The target is the type 4 fimbrial biogenesis protein PilX N-terminal domain-containing protein from a Deltaproteobacteria bacterium.

Target sequence: MTAIGLLSIVLLGTAVGADRATRFTEYSKTAATALTLVQDESEQLMAAAAGSAALAAGAHGDASNPITSTGAAGGTYTRTWTVTSNSPTAGLLSINVQVAWNLYGSDYNVNQVVIRCTSAC

Starting minibinder: NNNPYRVVGLNADFSDDELEAAEEGLEEFRDTVTRIYRAVARLAEESDDEEVRAAARAALAILRDTLRKIRDALRVLRKLMRLLRRFRQQQ

Computed backbone of the complex, before any changes:
């Protein structure tokens, strides 16, 4: 009986740790997904033709927000980007791409700044 | 090369120190649960009391699942840490 009682106490302690491990897995998966979504948009914007609407100065966002891990509608990530013209100098665009999400009641985001020529370099 | 203007700055709500501390904590927890698993396995094999052996066997199933969750957390966390290092090297 005492050994069964000790096993129960040990298992309760490990259950708390297992929950924490599961939460770390979710933090790590969502952060990795967010980074991938940021990189995907950054690459599209770097490759976009000069004069594309997505490169107009100002704020932008995915039409399907909130998006899934693949960029489809019906997800939990909000992807936006801000284009600043003539930054850091004339002839360049500075683009700050952000993905934001909520996990376990906390708000998270990742950002990536890329710089490209306004037109062809 | 001819397009030197790709500058990557990564800003995230979590720090490298927090991720490294989480990795260390998960590793310590994995090692602790592994020691517990070995002790409970001995109890399942060697106890003279069938109720104790049965309880130990049931506990082993739970401990195996806990170890799997810890290993998954470490694998995914390490993948994230590698991703972050790559992004920072683009700066």
């Amino acid at each position: 009986m005492t050994a069964i009682g000790l096993l129960s106490i040990v298992l309760l302690g490990t259950a708390v740790g297992a929950d924490r491990a599961t939460r770390f897995t979710e933090y790590s998966k969502t952060a990795a997904t967010a980074l991938t979504l940021v990189q995907d948009e950054s690459e599209q914007l770097m490759a976009a033709a000069a004069g594309s609407a997505a490169l107009a100065a100002g704020a932008h966002g995915d039409a399907s927000n909130p998006i899934t891990s693949t960029g489809a509608a019906g997800g939990t990530y909000t992807r936006t980007w801000t284009v600043t013209s003539n930054s850091p100098t004339a002839g360049l665009l500075s683009i700050n791409v952000q993905v934001a999400w909520n996990l376990y009641g906390s708000d998270y985001n990742v950002n990536q700044v890329v710089i490209r020529c306004t037109s062809a370099c | 090369n001819n397009n030197p203007y790709r500058v990557v700055g990564l800003n995230a709500d979590f720090s490298d120190d927090e991720l490294e501390a989480a990795e260390e904590g998960l590793e310590e927890f994995r090692d602790t649960v592994t020691r517990i698993y070995r002790a409970v396995a001995r109890l399942a094999e060697e106890s003279d009391d069938e109720e104790v052996r049965a309880a130990a066997r049931a506990a082993l199933a739970i401990l195996r699942d806990t170890l799997r969750k810890i290993r998954d957390a470490l694998r995914v966390l390490r993948k994230l840490m590698r991703l972050l290092r790559r992004f920072r090297q683009q700066q």

All structures and effects on binding described here are computed predictions, not measurements.

## Tyr5Glu, Asp13Trp, Asp72Glu and Ala73Ile

The first variant changed four binder residues. In the loops, Tyr5 lay against target Leu92 and Ile115, and Asp13 hydrogen-bonded to the backbone of target Asn109. In the second helix, Asp72 grazed target Thr25, while Ala73 sat against target Ala21 and made a backbone hydrogen bond to Thr25.

The set was computed to be strongly unfavorable, and the starting design stayed. The complex could not be modelled reliably. Lost loop contacts or crowding at position 73 are plausible causes, but neither was isolated.

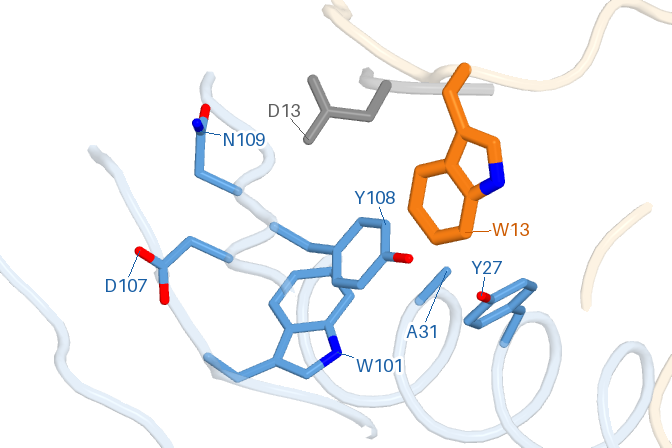
Asp13Trp near target Tyr27, Tyr108 and Asn109, with the old side chain in gray, the new one in orange and target residues in blue. Each close-up shows one of several predicted models, with close polar atoms joined by dashes; only those that persist from model to model count as bonds in the text.

## Val76Ala

Val76, in the binder's second helix, rested against target Ser28 and Lys29. Trimming it to alanine was computed to be favorable, making this the best design so far.

Ala76 contacted target Thr25 instead. A small side chain probably let the two helices sit together more comfortably, and alanine also suits a helix better than branched valine does.

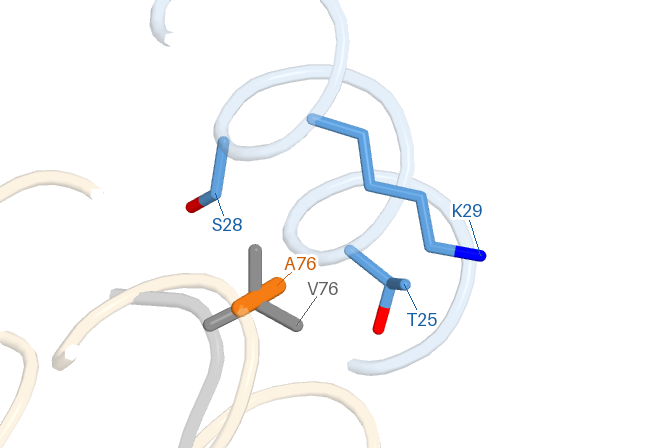
Val76Ala beside target Thr25, Ser28 and Lys29.

## Arg6Leu

In the Ala76 design, Arg6 on the binder's strand formed a salt bridge with target Glu43. The swap to leucine was computed to be neutral and was not kept.

Leu6 made a backbone hydrogen bond with target Ile115, while binder Val8 lost contact with target Gln112. The salt bridge seemed dispensable, perhaps because backbone pairing made up for it.

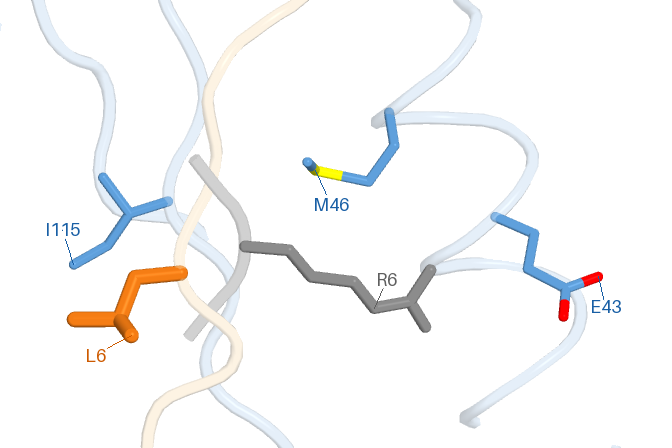
Arg6Leu with target Glu43, Met46 and Ile115.

## Lys69Trp

Binder Lys69, in the second helix, lightly brushed target Ala18, Ala21, Thr22 and Thr25. Tryptophan here was computed to be very unfavorable and was dropped.

No dependable binding arrangement emerged. Lysine can bend away from a neighboring helix, whereas a broad, rigid indole ring probably could not fit against this row of small residues.

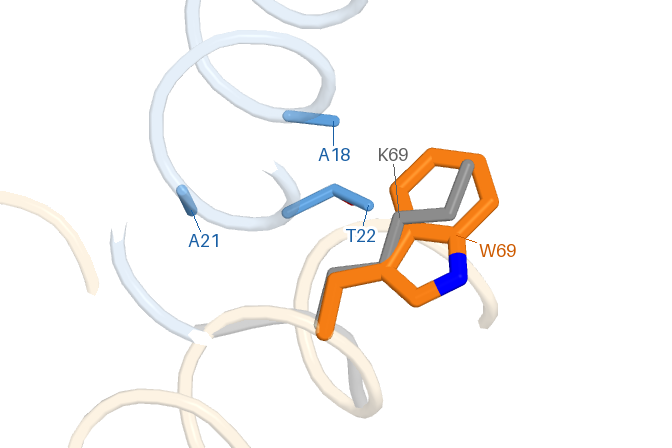
Lys69Trp facing target Ala18, Ala21 and Thr22.

## Ala12Glu

Ala12 sat in a binder loop without any lasting contact with the target. Replacing it with glutamate was computed to make little difference, so alanine stayed.

Glu12 found no partner either, and its charge was presumably accommodated by water. Binder Val8 and Leu43 lost their contacts with target Gln112 and Leu7, respectively, at no evident cost.

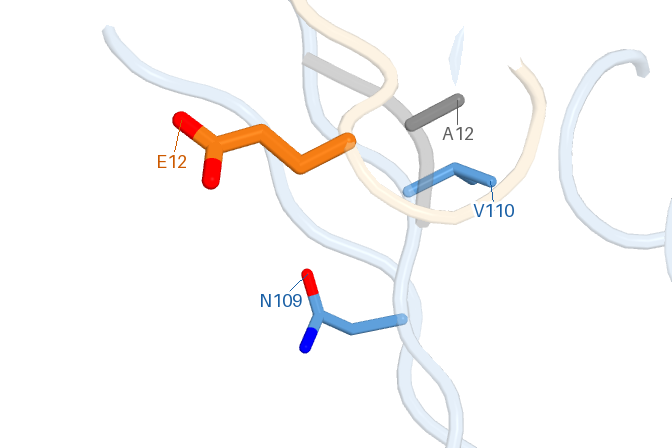
Ala12Glu near target Asn109 and Val110.

## Arg6His, Val8Glu, Ala59Tyr and Ala73Tyr

On the binder's strand, Arg6 paired with target Glu43 and Val8 touched target Gln112. In the second helix, Ala59 met target Leu11, and Ala73 met target Ala21 and Thr25.

Together, the swaps were computed to be highly unfavorable and were discarded. The binder's placement became uncertain. Tyrosines replacing closely packed alanines may have held the helices apart, though the strand changes could also have been responsible.

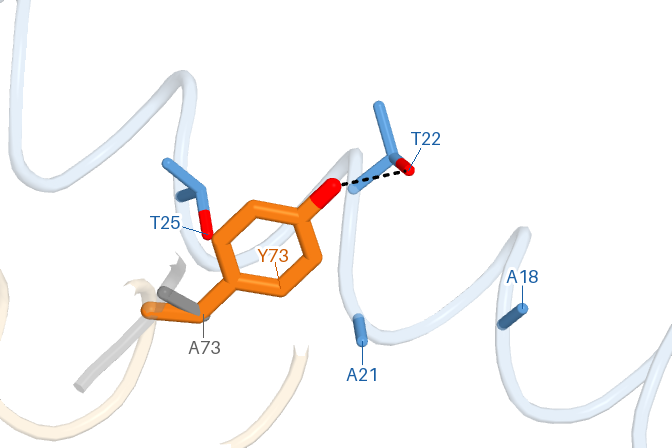
Ala73Tyr opposite target Ala18, Ala21, Thr22 and Thr25.

## Gly9Tyr and Ala56Arg

Gly9, on the binder's strand, only skimmed target Asn111 and Gln112 in the best design so far. Ala56, in the second helix, just reached target Leu7. Enlarging both was computed to be about neutral, and neither swap was retained.

Tyr9 lay against target Val113, while Arg56 made no persistent contact. Binder Lys69 gained target Ala18, but binder Leu43 and Val52 lost target Leu7 and Ala3. The gains and losses may have cancelled.

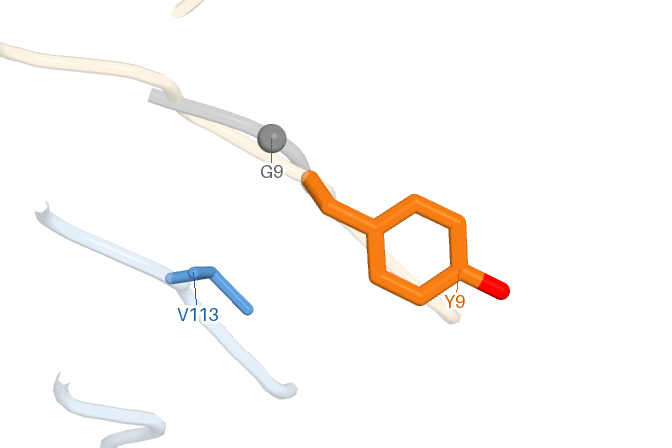
Gly9Tyr next to target Val113.

## Arg86Tyr

Arg86, near the end of the binder's second helix, did not consistently engage the target. Tyrosine was computed to leave binding essentially unchanged and was not adopted.

Tyr86 also stayed out of the interface, so its ring apparently had nothing to contribute.

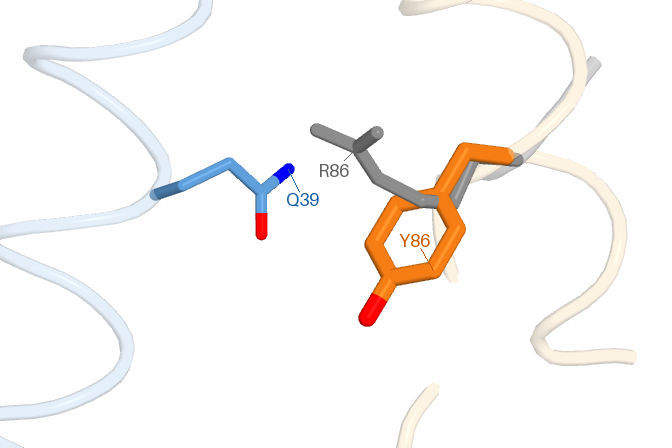
Arg86Tyr in the vicinity of target Gln39.

## Lys69Leu, Asp72Ala, Ala76Val and Phe87Leu

These swaps all fell in the binder's second helix. Lys69 brushed target Ala18, Ala21, Thr22 and Thr25, Asp72 grazed Thr25, and Ala76 sat against it. Phe87 covered target Leu35 and Gln39.

This variant was computed to be markedly unfavorable and was set aside. Leu69, Ala72 and Leu87 kept their predecessors' partners, and Val76 reached target Ser28 and Lys29 as well as Thr25. Undoing the helpful Val76Ala swap probably cost something, but the contacts did not explain so large a drop.

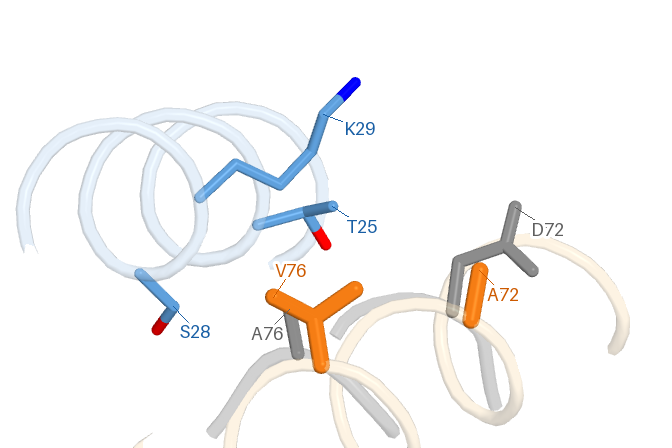
Ala76Val and Asp72Ala alongside target Thr25, Ser28 and Lys29.

## Val8Glu, Leu26Ala, Phe29Ile and Ala76Gln

Binder Val8 touched target Gln112. In the binder's first helix, Leu26 leaned on target Phe24 and Phe29 covered target Gly17. In the second, Ala76 met target Thr25.

The combination was computed to be severely unfavorable, with no trustworthy model of the complex, and it went no further. Glycine leaves a hollow in a helix surface that a large ring can fill, so shrinking Phe29 and Leu26 may have left gaps. The charge at 8 and extra bulk at 76 were equally open to suspicion.

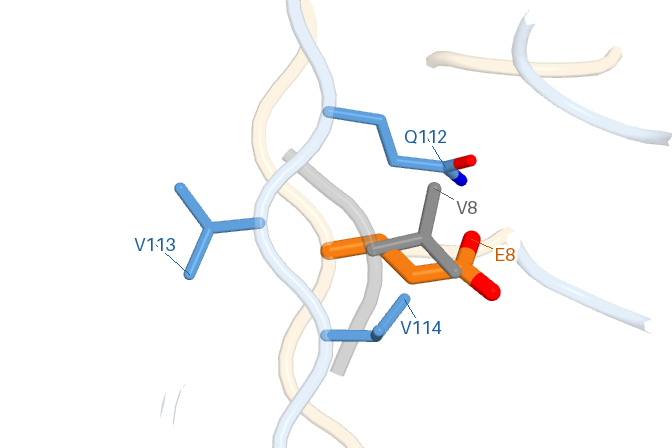
Val8Glu beside target Gln112, Val113 and Val114.

## Leu83Tyr

Leu83, in the binder's second helix, nestled against target Ala32 and Leu35. The swap to tyrosine was computed to be unfavorable, so leucine remained.

Tyr83 kept Ala32 but lost Leu35. A flat ring with a polar tip seemingly matched this nonpolar patch less well than leucine did.

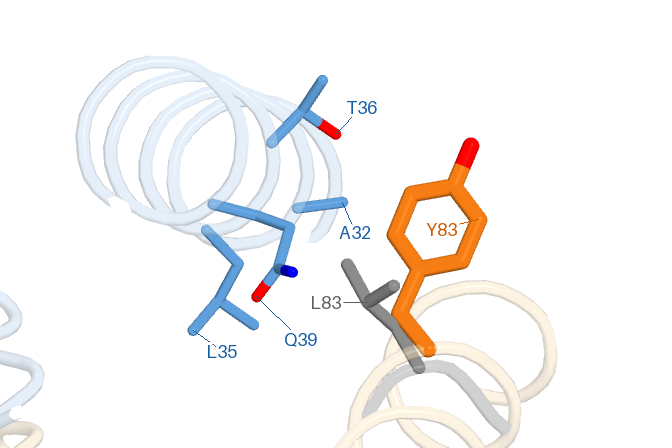
Leu83Tyr among target Ala32, Leu35, Thr36 and Gln39.

## Phe29Leu and Leu83Val

Binder Phe29 covered target Gly17, and binder Leu83 spanned target Ala32 and Leu35. Making both smaller was computed to be strongly unfavorable, and the pair was rejected.

Leu29 hardly reached Gly17, and Val83 held only Leu35. Elsewhere, binder Lys69 gained target Ala18 and binder Leu43 lost target Leu7. Looser packing at both swapped sites was a likely cause, although their shares could not be separated.

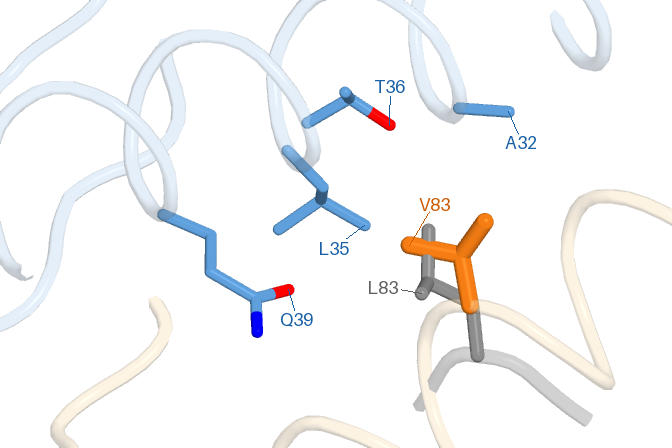
Leu83Val with target Ala32, Leu35, Thr36 and Gln39.

## Ala59Glu

Ala59, in the binder's second helix, sat against target Leu11. Glutamate was computed to be neither favorable nor unfavorable and was not carried forward.

Glu59 contacted target Leu7 instead. Its carbon stem may have supplied a nonpolar contact while its charged tip stayed in water.

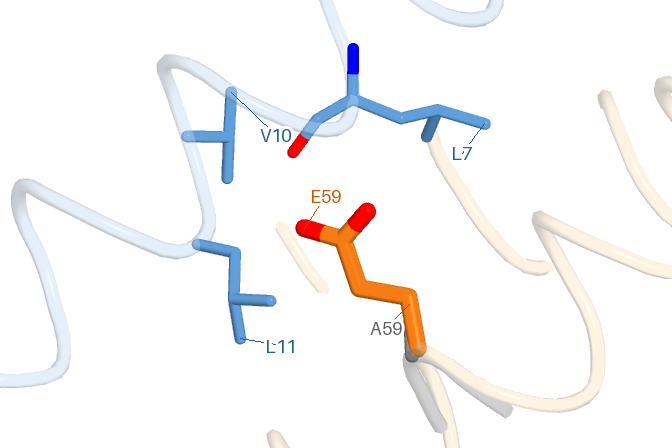
Ala59Glu near target Leu7, Val10 and Leu11.

## Asn2Glu, Asn11Ser, Leu43Val and Lys69Glu

Binder Asn2 and Asn11 made glancing contacts with target Arg116 and Asn109, respectively. Leu43, in the binder's first helix, rested on target Leu7, and binder Lys69 brushed target Ala18, Ala21, Thr22 and Thr25.

The result was computed to be very unfavorable, leaving the best design so far unchanged. Glu69 hydrogen-bonded to target Thr22 and Ser11 skimmed target Asn109 through Asn111, but Glu2 and Val43 had no stable partners. Binder Val40 also lost Leu7. Since contacts with Leu7 had been shed harmlessly before, the cause remained unclear.

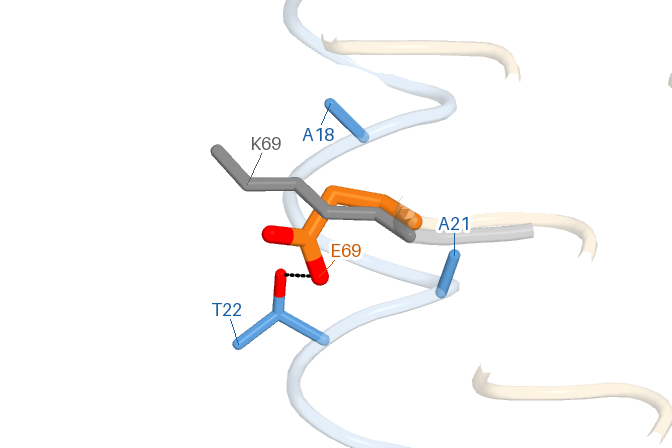
Lys69Glu facing target Ala18, Ala21 and Thr22.

## Ala56Asp

Binder Ala56 lay just within reach of target Leu7. The swap to aspartate was computed to have no appreciable effect and was not kept.

Asp56 still only grazed Leu7. Binder Ala59 picked up that leucine as Val40 and Leu43 released it, and binder Val52 lost target Ala3. This end of the interface appeared able to rearrange at little cost.

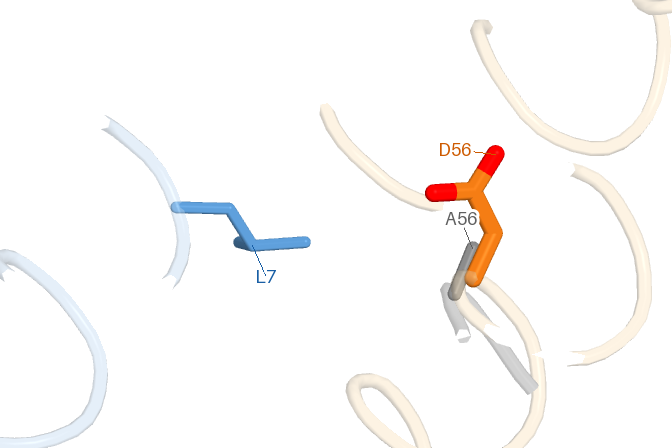
Ala56Asp next to target Leu7.

## Ile62Gln

Ile62, in the binder's second helix, lay against target Leu11. Glutamine was computed to be favorable and joined Ala76 in the best design so far.

Gln62 kept the Leu11 contact, so no change of partner explained the gain. Glutamine may have suited a partly exposed site, offering a carbon stem to the leucine and a polar amide to its surroundings.

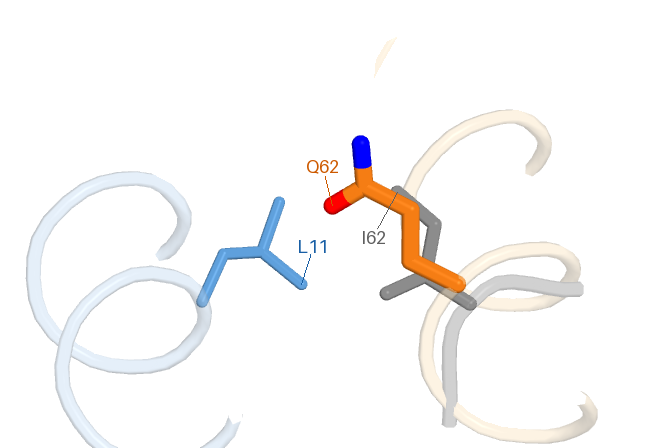
Ile62Gln against target Leu11.

## Pro4Gly and Phe87Met

Pro4, in the binder's opening loop, had no regular target partner, while binder Phe87 covered target Leu35 and Gln39. Changing both was computed to be favorable, and both swaps were carried forward.

Gly4 lightly touched target Cys121, and Met87 retained both of phenylalanine's partners. Binder Asp13 gained target Tyr108, while binder Leu63 lost target Leu11. A freer loop or methionine's more adaptable side chain could have helped, but neither was tested alone.

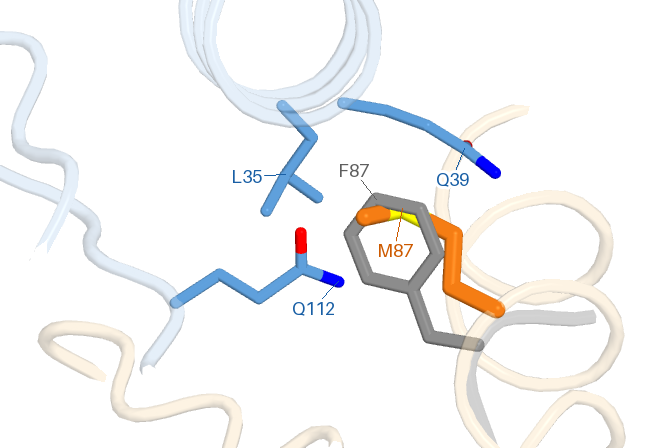
Phe87Met with target Leu35, Gln39 and Gln112.

## Asn1Ser, Ala56Tyr, Lys69Arg and Leu77Gly

Binder Asn1 grazed target Met46 and Ala47. In the binder's second helix, Ala56 just reached target Leu7, Lys69 now rested on target Ala18, and Leu77 met target Phe24.

This set was computed to be favorable and became the best design so far. Tyr56 settled against Leu7 as binder Val40 and Leu43 let go of it. Arg69 kept Ala18 and hydrogen-bonded to target Thr22. Ser1 had no lasting contact, and Gly77 only skimmed target Phe24 and Ser28.

Along the target's strand, binder Tyr5 gained Val114 as well as nearby Met46, and binder Arg6 paired with the backbone of Ile115, though binder Val8 lost Gln112. Tyrosine's reach and arginine's flexible, polar side chain plausibly helped, but the credit belonged to the group.

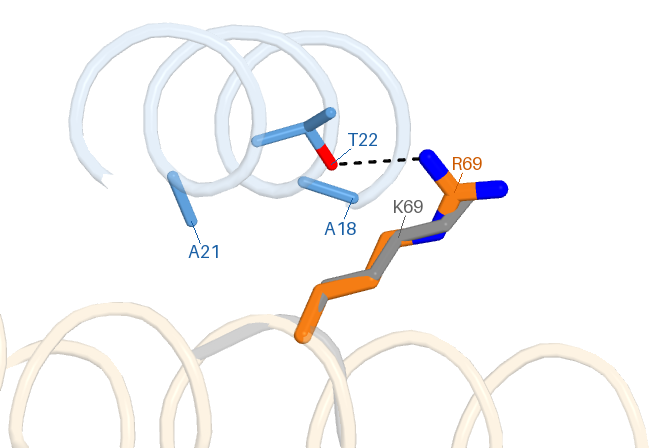
Lys69Arg opposite target Ala18, Ala21 and Thr22.

## What the predictions favor

The overall best design carried Asn1Ser, Pro4Gly, Ala56Tyr, Ile62Gln, Lys69Arg, Ala76Ala's small side chain from Val76Ala, Leu77Gly and Phe87Met. It was computed to be far more favorable than the start, with a confidently modelled interface.

Final sequence: SNNGYRVVGLNADFSDDELEAAEEGLEEFRDTVTRIYRAVARLAEESDDEEVRAAYRAALAQLRDTLRRIRDALRAGRKLMRLLRRMRQQQ

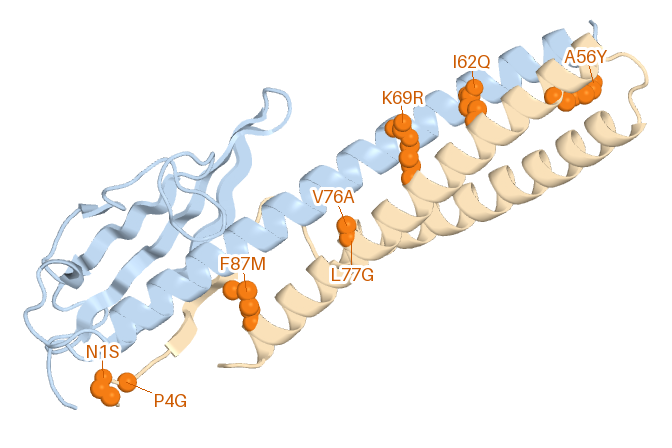
The final complex, with the target in pale blue, the binder in pale orange and side chains that differ from the start as orange spheres.

The predictions favor a binder that pairs a strand with the target's strand and lays two helices along its long helix. Binder Arg6, Val8, Gly9 and Asn11 made backbone hydrogen bonds to target Asn111, Val113 and Ile115, flanked by loop contacts from Asn3 and Asp13. This pairing appeared to tolerate some side-chain changes, including loss of the Arg6 salt bridge.

Along the helix, the models favor complementary size. Binder Phe29 covered target Thr14 and Gly17, Leu26 met target Ala21 and Phe24, and small alanines at 73 and 76 sat close to target Thr25. Target Leu35 was surrounded by nonpolar binder residues Leu10, Leu83, Leu84 and Met87, with leucine preferred to tyrosine at 83. Near target Leu7 and Leu11, glutamine at binder position 62 helped and charges at 56 and 59 were tolerated. Position 69 appeared to suit flexible lysine or arginine.

The clearest things to avoid are tryptophan at 69, tyrosine at 83 and valine at 76. Enlarging Ala73 and shrinking Phe29 or Leu83 also look risky, although those changes were only seen alongside other swaps.